Client: How can a nanobody grip a helical surface where charged side chains lie right beside nonpolar ones? The target is COX assembly mitochondrial protein, from Boreoeutheria.

Target sequence: MALDPAEQHLRHVEKDVLIPKIMREKARERCSEQVQDFTKCCKDSGVLMVVKCRKENSALKDCLTSYYKDPAFYEECKMEYLKEREEFRRTGIPTKKRLQKLPTSM

Starting nanobody: QLQLVESGGGLVQAGGSMRLSCAASGFSDDYYMGWHRQAPGKQRELVAKIVFYRPDYDDSVKGRFTISRDNTKNTVYLQMNSLKVEDTAVYYCAAYDGDDDHYEYYWGQGTQVTVSS

The predicted pose of the binder on its target:
Amino acid sequence: MALDPAEQHLRHVEKDVLIPKIMREKARERCSEQVQDFTKCCKDSGVLMVVKCRKENSALKDCLTSYYKDPAFYEECKMEYLKEREEFRRTGIPTKKRLQKLPTSM
Amino acid sequence: QLQLVESGGGLVQAGGSMRLSCAASGFSDDYYMGWHRQAPGKQRELVAKIVFYRPDYDDSVKGRFTISRDNTKNTVYLQMNSLKVEDTAVYYCAAYDGDDDHYEYYWGQGTQVTVSS
């Protein structure tokens, strides 16, 4: 695996924005039941959602937070980002919108 | 409108403590928040940042400053202990919106921290 040196060369935007963006996306997938529950409650409650949906919001936040604090989850998301970046570097074809914001030259 | 409002600055004696607050409004998902500072005649420098719940600090403030985020994730704090005269600066809050497609920080107006000997 030729990715260990890449961790030492991660740009600030990659560490602070792009990898965390993947973490947010994947955590919401892992917590899809809680996302669905909260979304349904908000639709059903309208303007009253800040009061009626406290349980659903707390459950979603707890689920997401458990992934955000997990070092193994961070490494999973970092490895996914590095695979996307290496594919882009090889082909010149960005497969994800977030790669379009990076310089094409290295 | 996206807005960051800092508060809590002021005058404090060396060795003292102070807590800064930054309230974010209009952000869809502010998973990145940070504190920067700018002393007179110096460049703005990172002091502390928090990505989700993971803090990171500049070496000059480790062990003295603590960044934290409350349960709402819309407010971040900077607890500053054992303050030194060299900590005197304007402190700026920075944030990044997770749903935004541009990669520049949003900045607050800053709050002055003055440490007297």

Consultant: It has to cover the nonpolar surface without burying unpaired charges. Every structure and outcome here is computed, not measured. Numbering is sequential along each chain, not by antibody convention.

Client: What does F52S/Y103F do? The binder's CDR2 Phe52 rests on target Pro20, Met23 and Tyr68, and its CDR3 Tyr103 on target Val17 and Leu18.

Consultant: It comes out far behind in the prediction, with no reliable binding geometry. Losing Phe52's ring seems more drastic than losing Tyr103's hydroxyl, but this design cannot separate them.

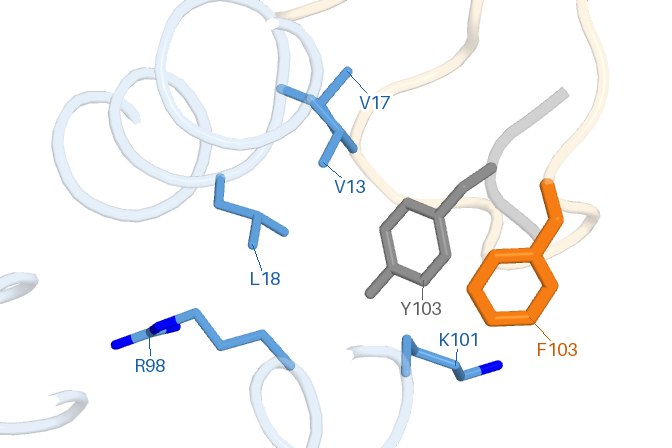
Y103F laid onto the parent's pose near target Val17 and Leu18, with the old side chain gray, the new orange and target residues blue. Each close-up shows one of several predicted models, with close polar atoms joined by dashes; the discussion ignores those that don't recur across predictions.

Client: And F52I alone, at that same patch around target Pro20?

Consultant: It is predicted to destabilize the complex, and its placement is uncertain. Isoleucine is hydrophobic too, so the flat ring probably matters.

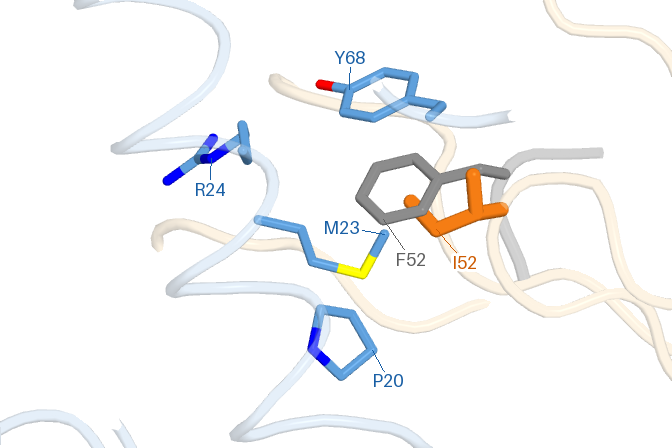
F52I beside target Pro20, Met23 and Tyr68.

Client: What about G98F/D99E in CDR3? Gly98 grazes target Lys21 and Arg24, and binder Asp99 pairs with that arginine.

Consultant: The prediction is about level. Phe98 meets target Pro20 and Glu99 keeps the salt bridge, but binder Tyr31 loses target Val17, perhaps offsetting any gain. Neither substitution is kept.

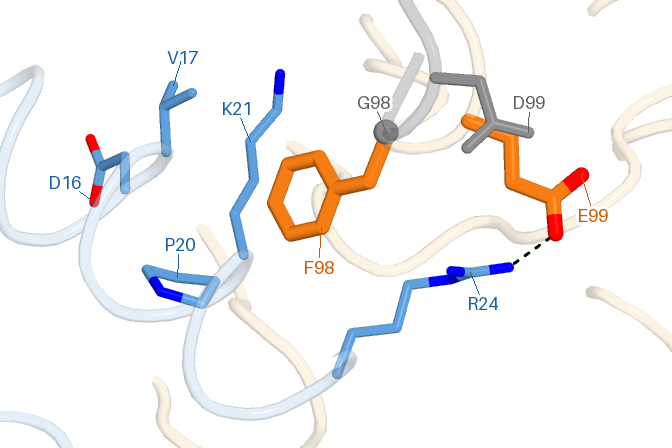
G98F/D99E near target Pro20, Lys21 and Arg24.

Client: Suppose that glycine alone changes, as G98I?

Consultant: That comes out far ahead in the prediction and becomes the parent sequence. Ile98 lies against target Lys21 and Arg24, with a backbone hydrogen bond to the lysine. Both have long hydrocarbon stems, which isoleucine plausibly covers. Binder Tyr31 also moves its hydrogen bond from the backbone of target Val17 to that of Asp16.

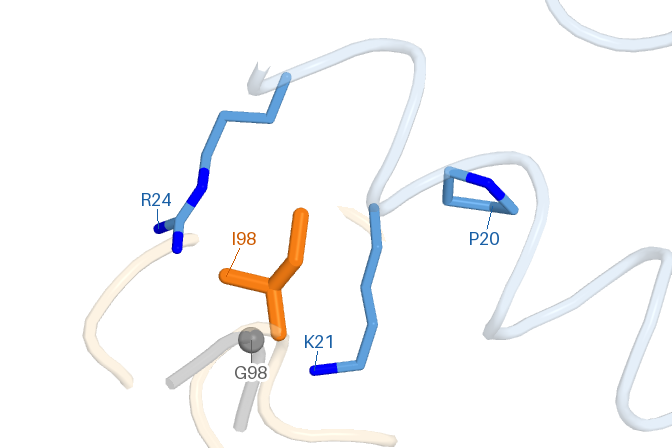
G98I beside target Pro20, Lys21 and Arg24.

Client: How does Y31N fare in CDR1? Besides making that bond, Tyr31 leans on target Pro20.

Consultant: It is predicted to destabilize the complex greatly. Asn31 makes no lasting contact, probably being too short to replace either interaction.

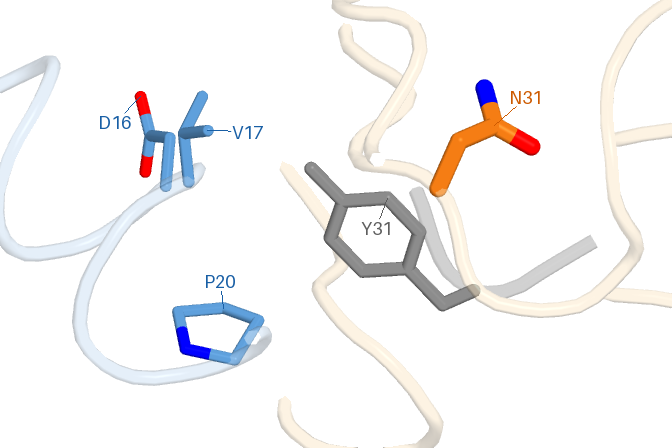
Y31N near target Asp16, Val17 and Pro20.

Client: And Y31K, putting a positive charge near target Asp16?

Consultant: This also falls far behind in the prediction. Lys31 forms no steady salt bridge, suggesting that a flexible charge cannot stand in for a ring with a well-placed hydroxyl.

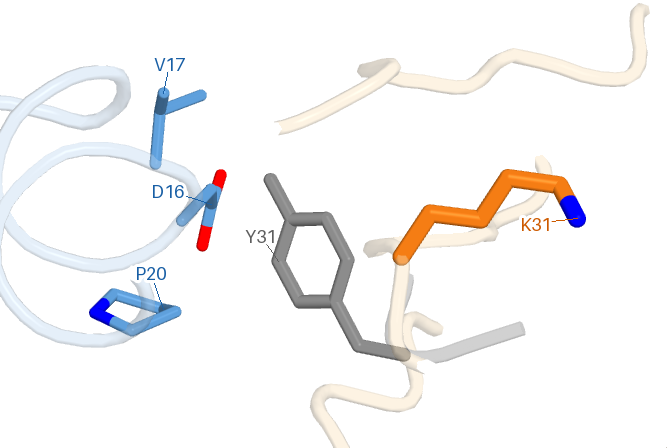
Y31K near target Asp16, Val17 and Pro20.

Client: What of Y103L? Binder Tyr103 now touches target Val13, Val17, Leu18 and Lys101.

Consultant: Predicted stability hardly changes, and the parent sequence stays. Leucine still covers both valines, so a ring seems unnecessary here.

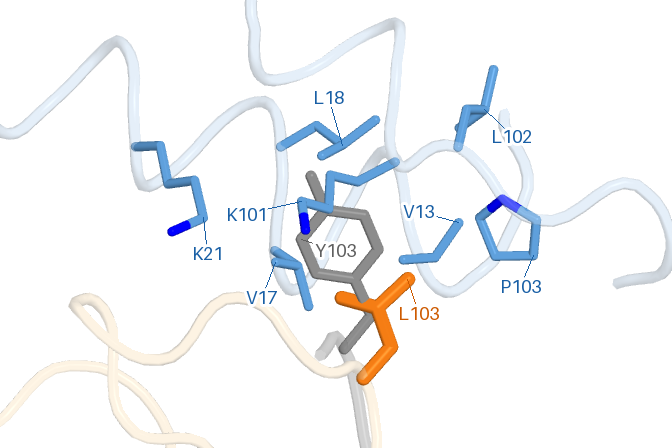
Y103L among target Val13, Val17, Leu18 and Pro103.

Client: And D100Q, where CDR3 Asp100 only brushes target Lys21?

Consultant: It ties in the prediction and is not kept. The glutamine bonds to that lysine through its backbone, so its side chain probably adds little.

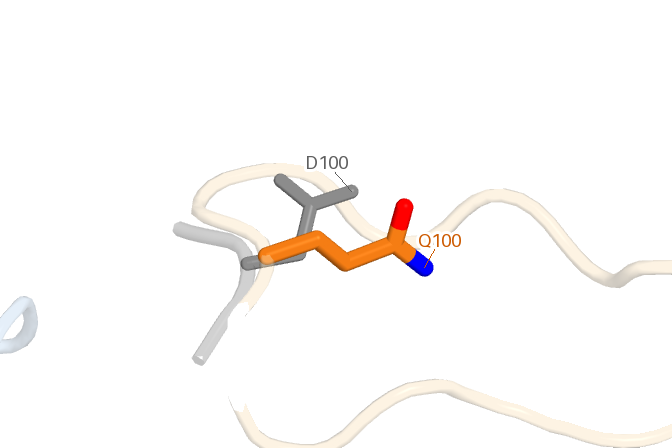
D100Q, with no target residue close enough to be drawn.

Client: What happens with D29K/Y53H? CDR1 Asp29 skims target Arg24 and Tyr68, while CDR2 Tyr53 lies across target Thr65, Tyr68 and Lys69.

Consultant: The pair comes out far behind in the prediction. Lys29 finds no steady partner, and His53 loses target Tyr68. Repulsion from the arginine, the smaller ring, or both could be responsible.

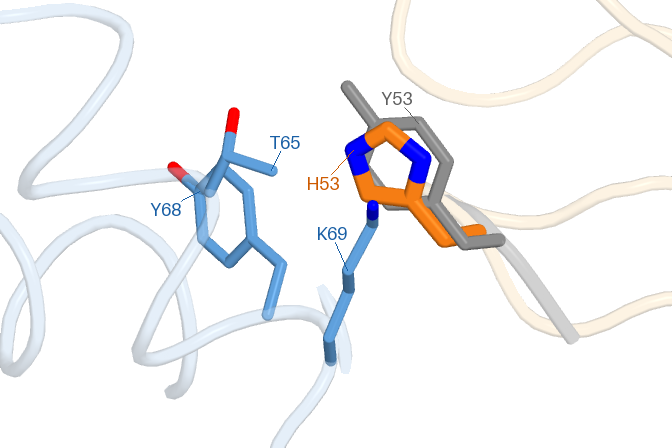
Y53H beside target Thr65, Tyr68 and Lys69.

Client: And Y53W/D99L, changing that tyrosine and the aspartate paired with target Arg24?

Consultant: Together they are predicted to destabilize the complex strongly. Trp53 keeps the tyrosine's partners, whereas Leu99 scarcely reaches the arginine. The lost salt bridge is a likely cause, though tryptophan's bulk may contribute.

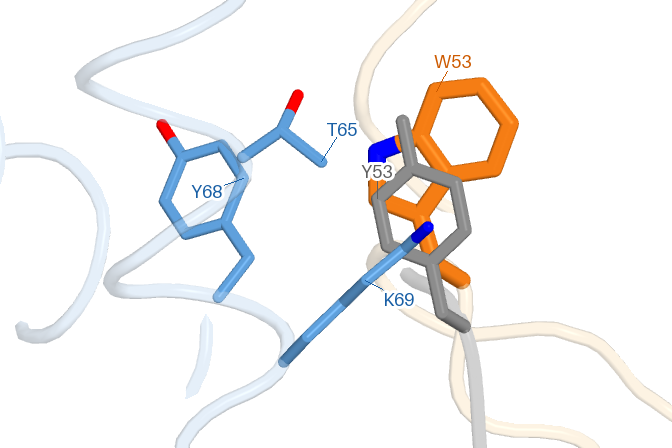
Y53W beside target Thr65, Tyr68 and Lys69.

Client: What does F52I do with binder Ile98 present? Phe52 still sits on target Pro20, Met23 and Tyr68.

Consultant: It lands far behind in the prediction, without a dependable pose. The added CDR3 packing apparently cannot compensate for that ring.

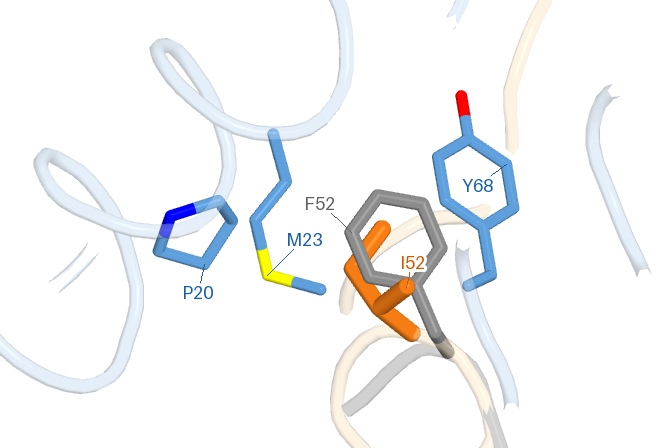
F52I near target Pro20, Met23 and Tyr68.

Client: How about D29E/Y103G? Binder Asp29 has only glancing contacts, and Tyr103 covers the patch around target Val17.

Consultant: This is predicted to stabilize the complex and becomes the parent sequence. Glu29 lies along target Arg24, forms a salt bridge with Arg28 and hydrogen-bonds to Tyr68. Gly103 has no steady contact. The pose shifts: binder Tyr96 leaves target Asp16 and Val17, binder Ile98 loses its backbone bond, and framework Asn71 bonds to target Lys69. Glutamate's extra reach may help, and removing the tyrosine may permit the shift, but neither effect is isolated.

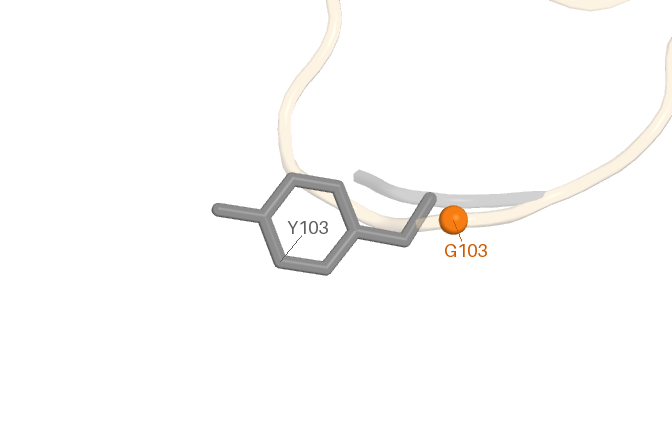
Y103G, with the old binder laid onto the new pose and no target residue close enough to be drawn.

Client: And E29D/I98G? Both current binder residues touch target Arg24, with Glu29 also reaching target Arg28 and Tyr68.

Consultant: The prediction puts it far behind. In a shifted pose, Asp29 pairs with target Arg24 but misses the other partners, Gly98 holds nothing, and binder Asp99 loses its salt bridge. Lost reach and lost packing may both count.

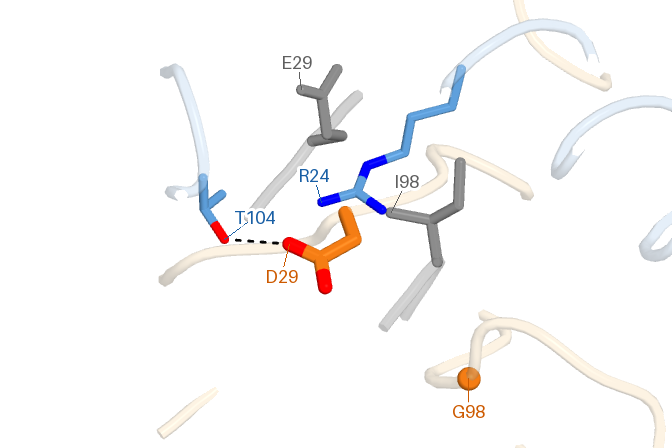
E29D/I98G near target Arg24 and Thr104, with the old binder laid onto the new pose.

Client: What about R54K/I98V? CDR2 Arg54 rests on target Tyr74, and binder Ile98 on target Arg24.

Consultant: Although conservative, the pair is predicted to destabilize the complex severely. No trustworthy pose emerges, so contacts cannot explain the result or apportion blame.

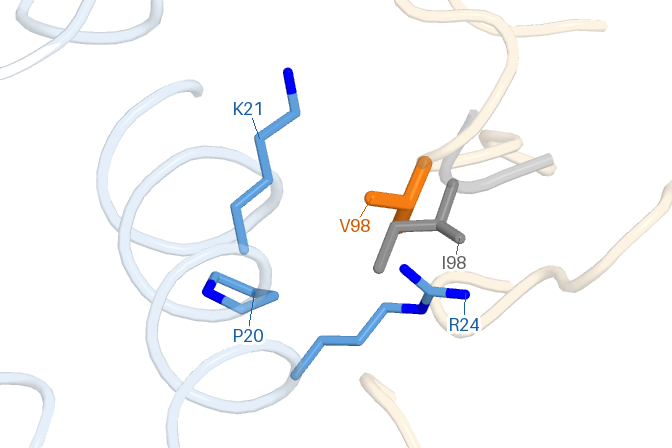
I98V near target Pro20, Lys21 and Arg24.

Client: And D101E, where CDR3 Asp101 forms a salt bridge with target Lys21?

Consultant: It comes out roughly even in the prediction and is not kept. The glutamate loses that bridge and merely grazes target Gln100 and Lys101, suggesting the pairing contributes little.

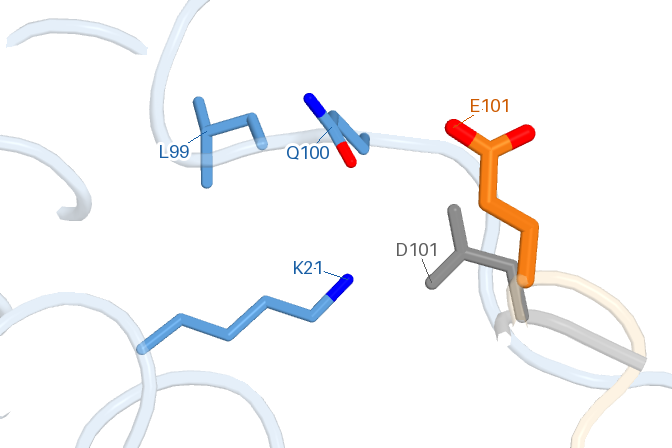
D101E near target Lys21, Leu99 and Gln100.

Client: How does Y31F/F52E fare? Binder Tyr31 bonds to the backbone of target Asp16 and leans on Pro20, while binder Phe52 covers target Pro20, Met23 and Tyr68.

Consultant: This design comes out far behind in the prediction, and its placement is unresolved. Phe31 lacks the hydroxyl for that hydrogen bond, and Glu52 would bring a charge to a largely nonpolar patch. Either or both could explain the loss.

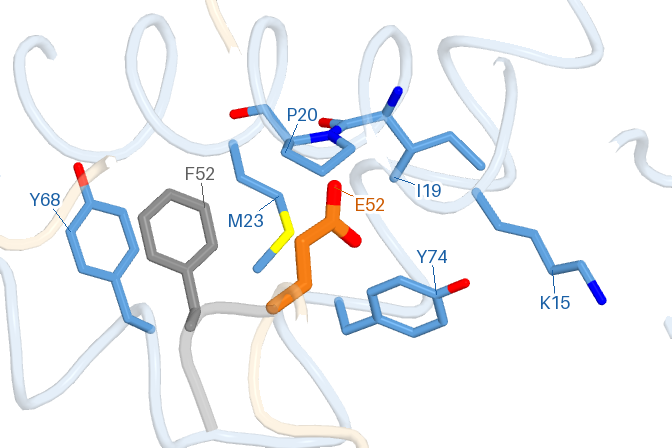
F52E laid onto the parent's pose near target Pro20, Met23 and Tyr68.

Client: What if D101P replaces the binder aspartate that bridges to target Lys21?

Consultant: The prediction is essentially unchanged, and the parent sequence stays. Proline makes no lasting contact, which supports the bridge being dispensable, perhaps because water competes for those charges.

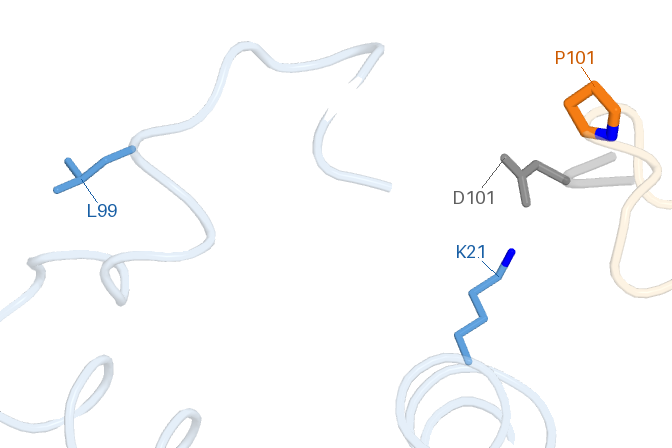
D101P near target Lys21 and Leu99.

Client: Which design is best overall?

Consultant: The one carrying D29E/G98I/Y103G. It comes out far ahead of the start in the prediction, with moderate confidence in its modelled interface.

Final sequence: QLQLVESGGGLVQAGGSMRLSCAASGFSEDYYMGWHRQAPGKQRELVAKIVFYRPDYDDSVKGRFTISRDNTKNTVYLQMNSLKVEDTAVYYCAAYDIDDDHGEYYWGQGTQVTVSS

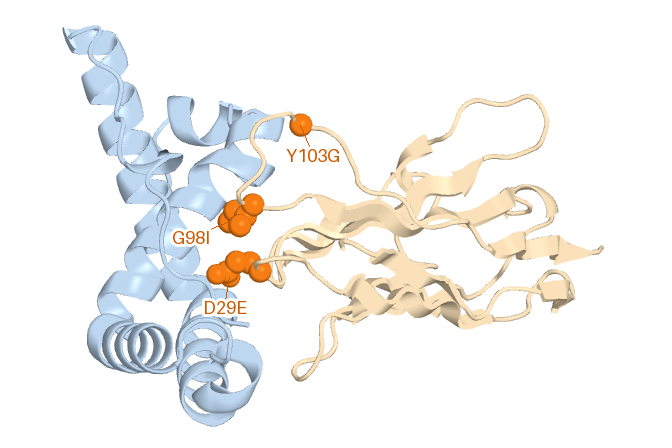
The whole final complex, with the target pale blue, the binder pale orange and side chains that differ from the start as orange spheres.

Client: So what does this target want from a binder?

Consultant: The predictions favor rings around target Pro20: binder Phe52, which also meets target Met23 and Tyr68, and binder Tyr31, which bonds to the backbone of target Asp16. They also favor isoleucine at binder position 98, against target Arg24. Single substitutions support all three.

With less certainty, since the evidence comes from paired substitutions, they favor binder Glu29 and Asp99 facing the target's arginines, and binder Tyr53 across target Thr65, Tyr68 and Lys69. Binder positions 100, 101 and 103 look tolerant. The predictions argue against removing the rings at 31 and 52, and probably against shrinking Ile98, placing a positive charge at 29 or losing the acid at 99.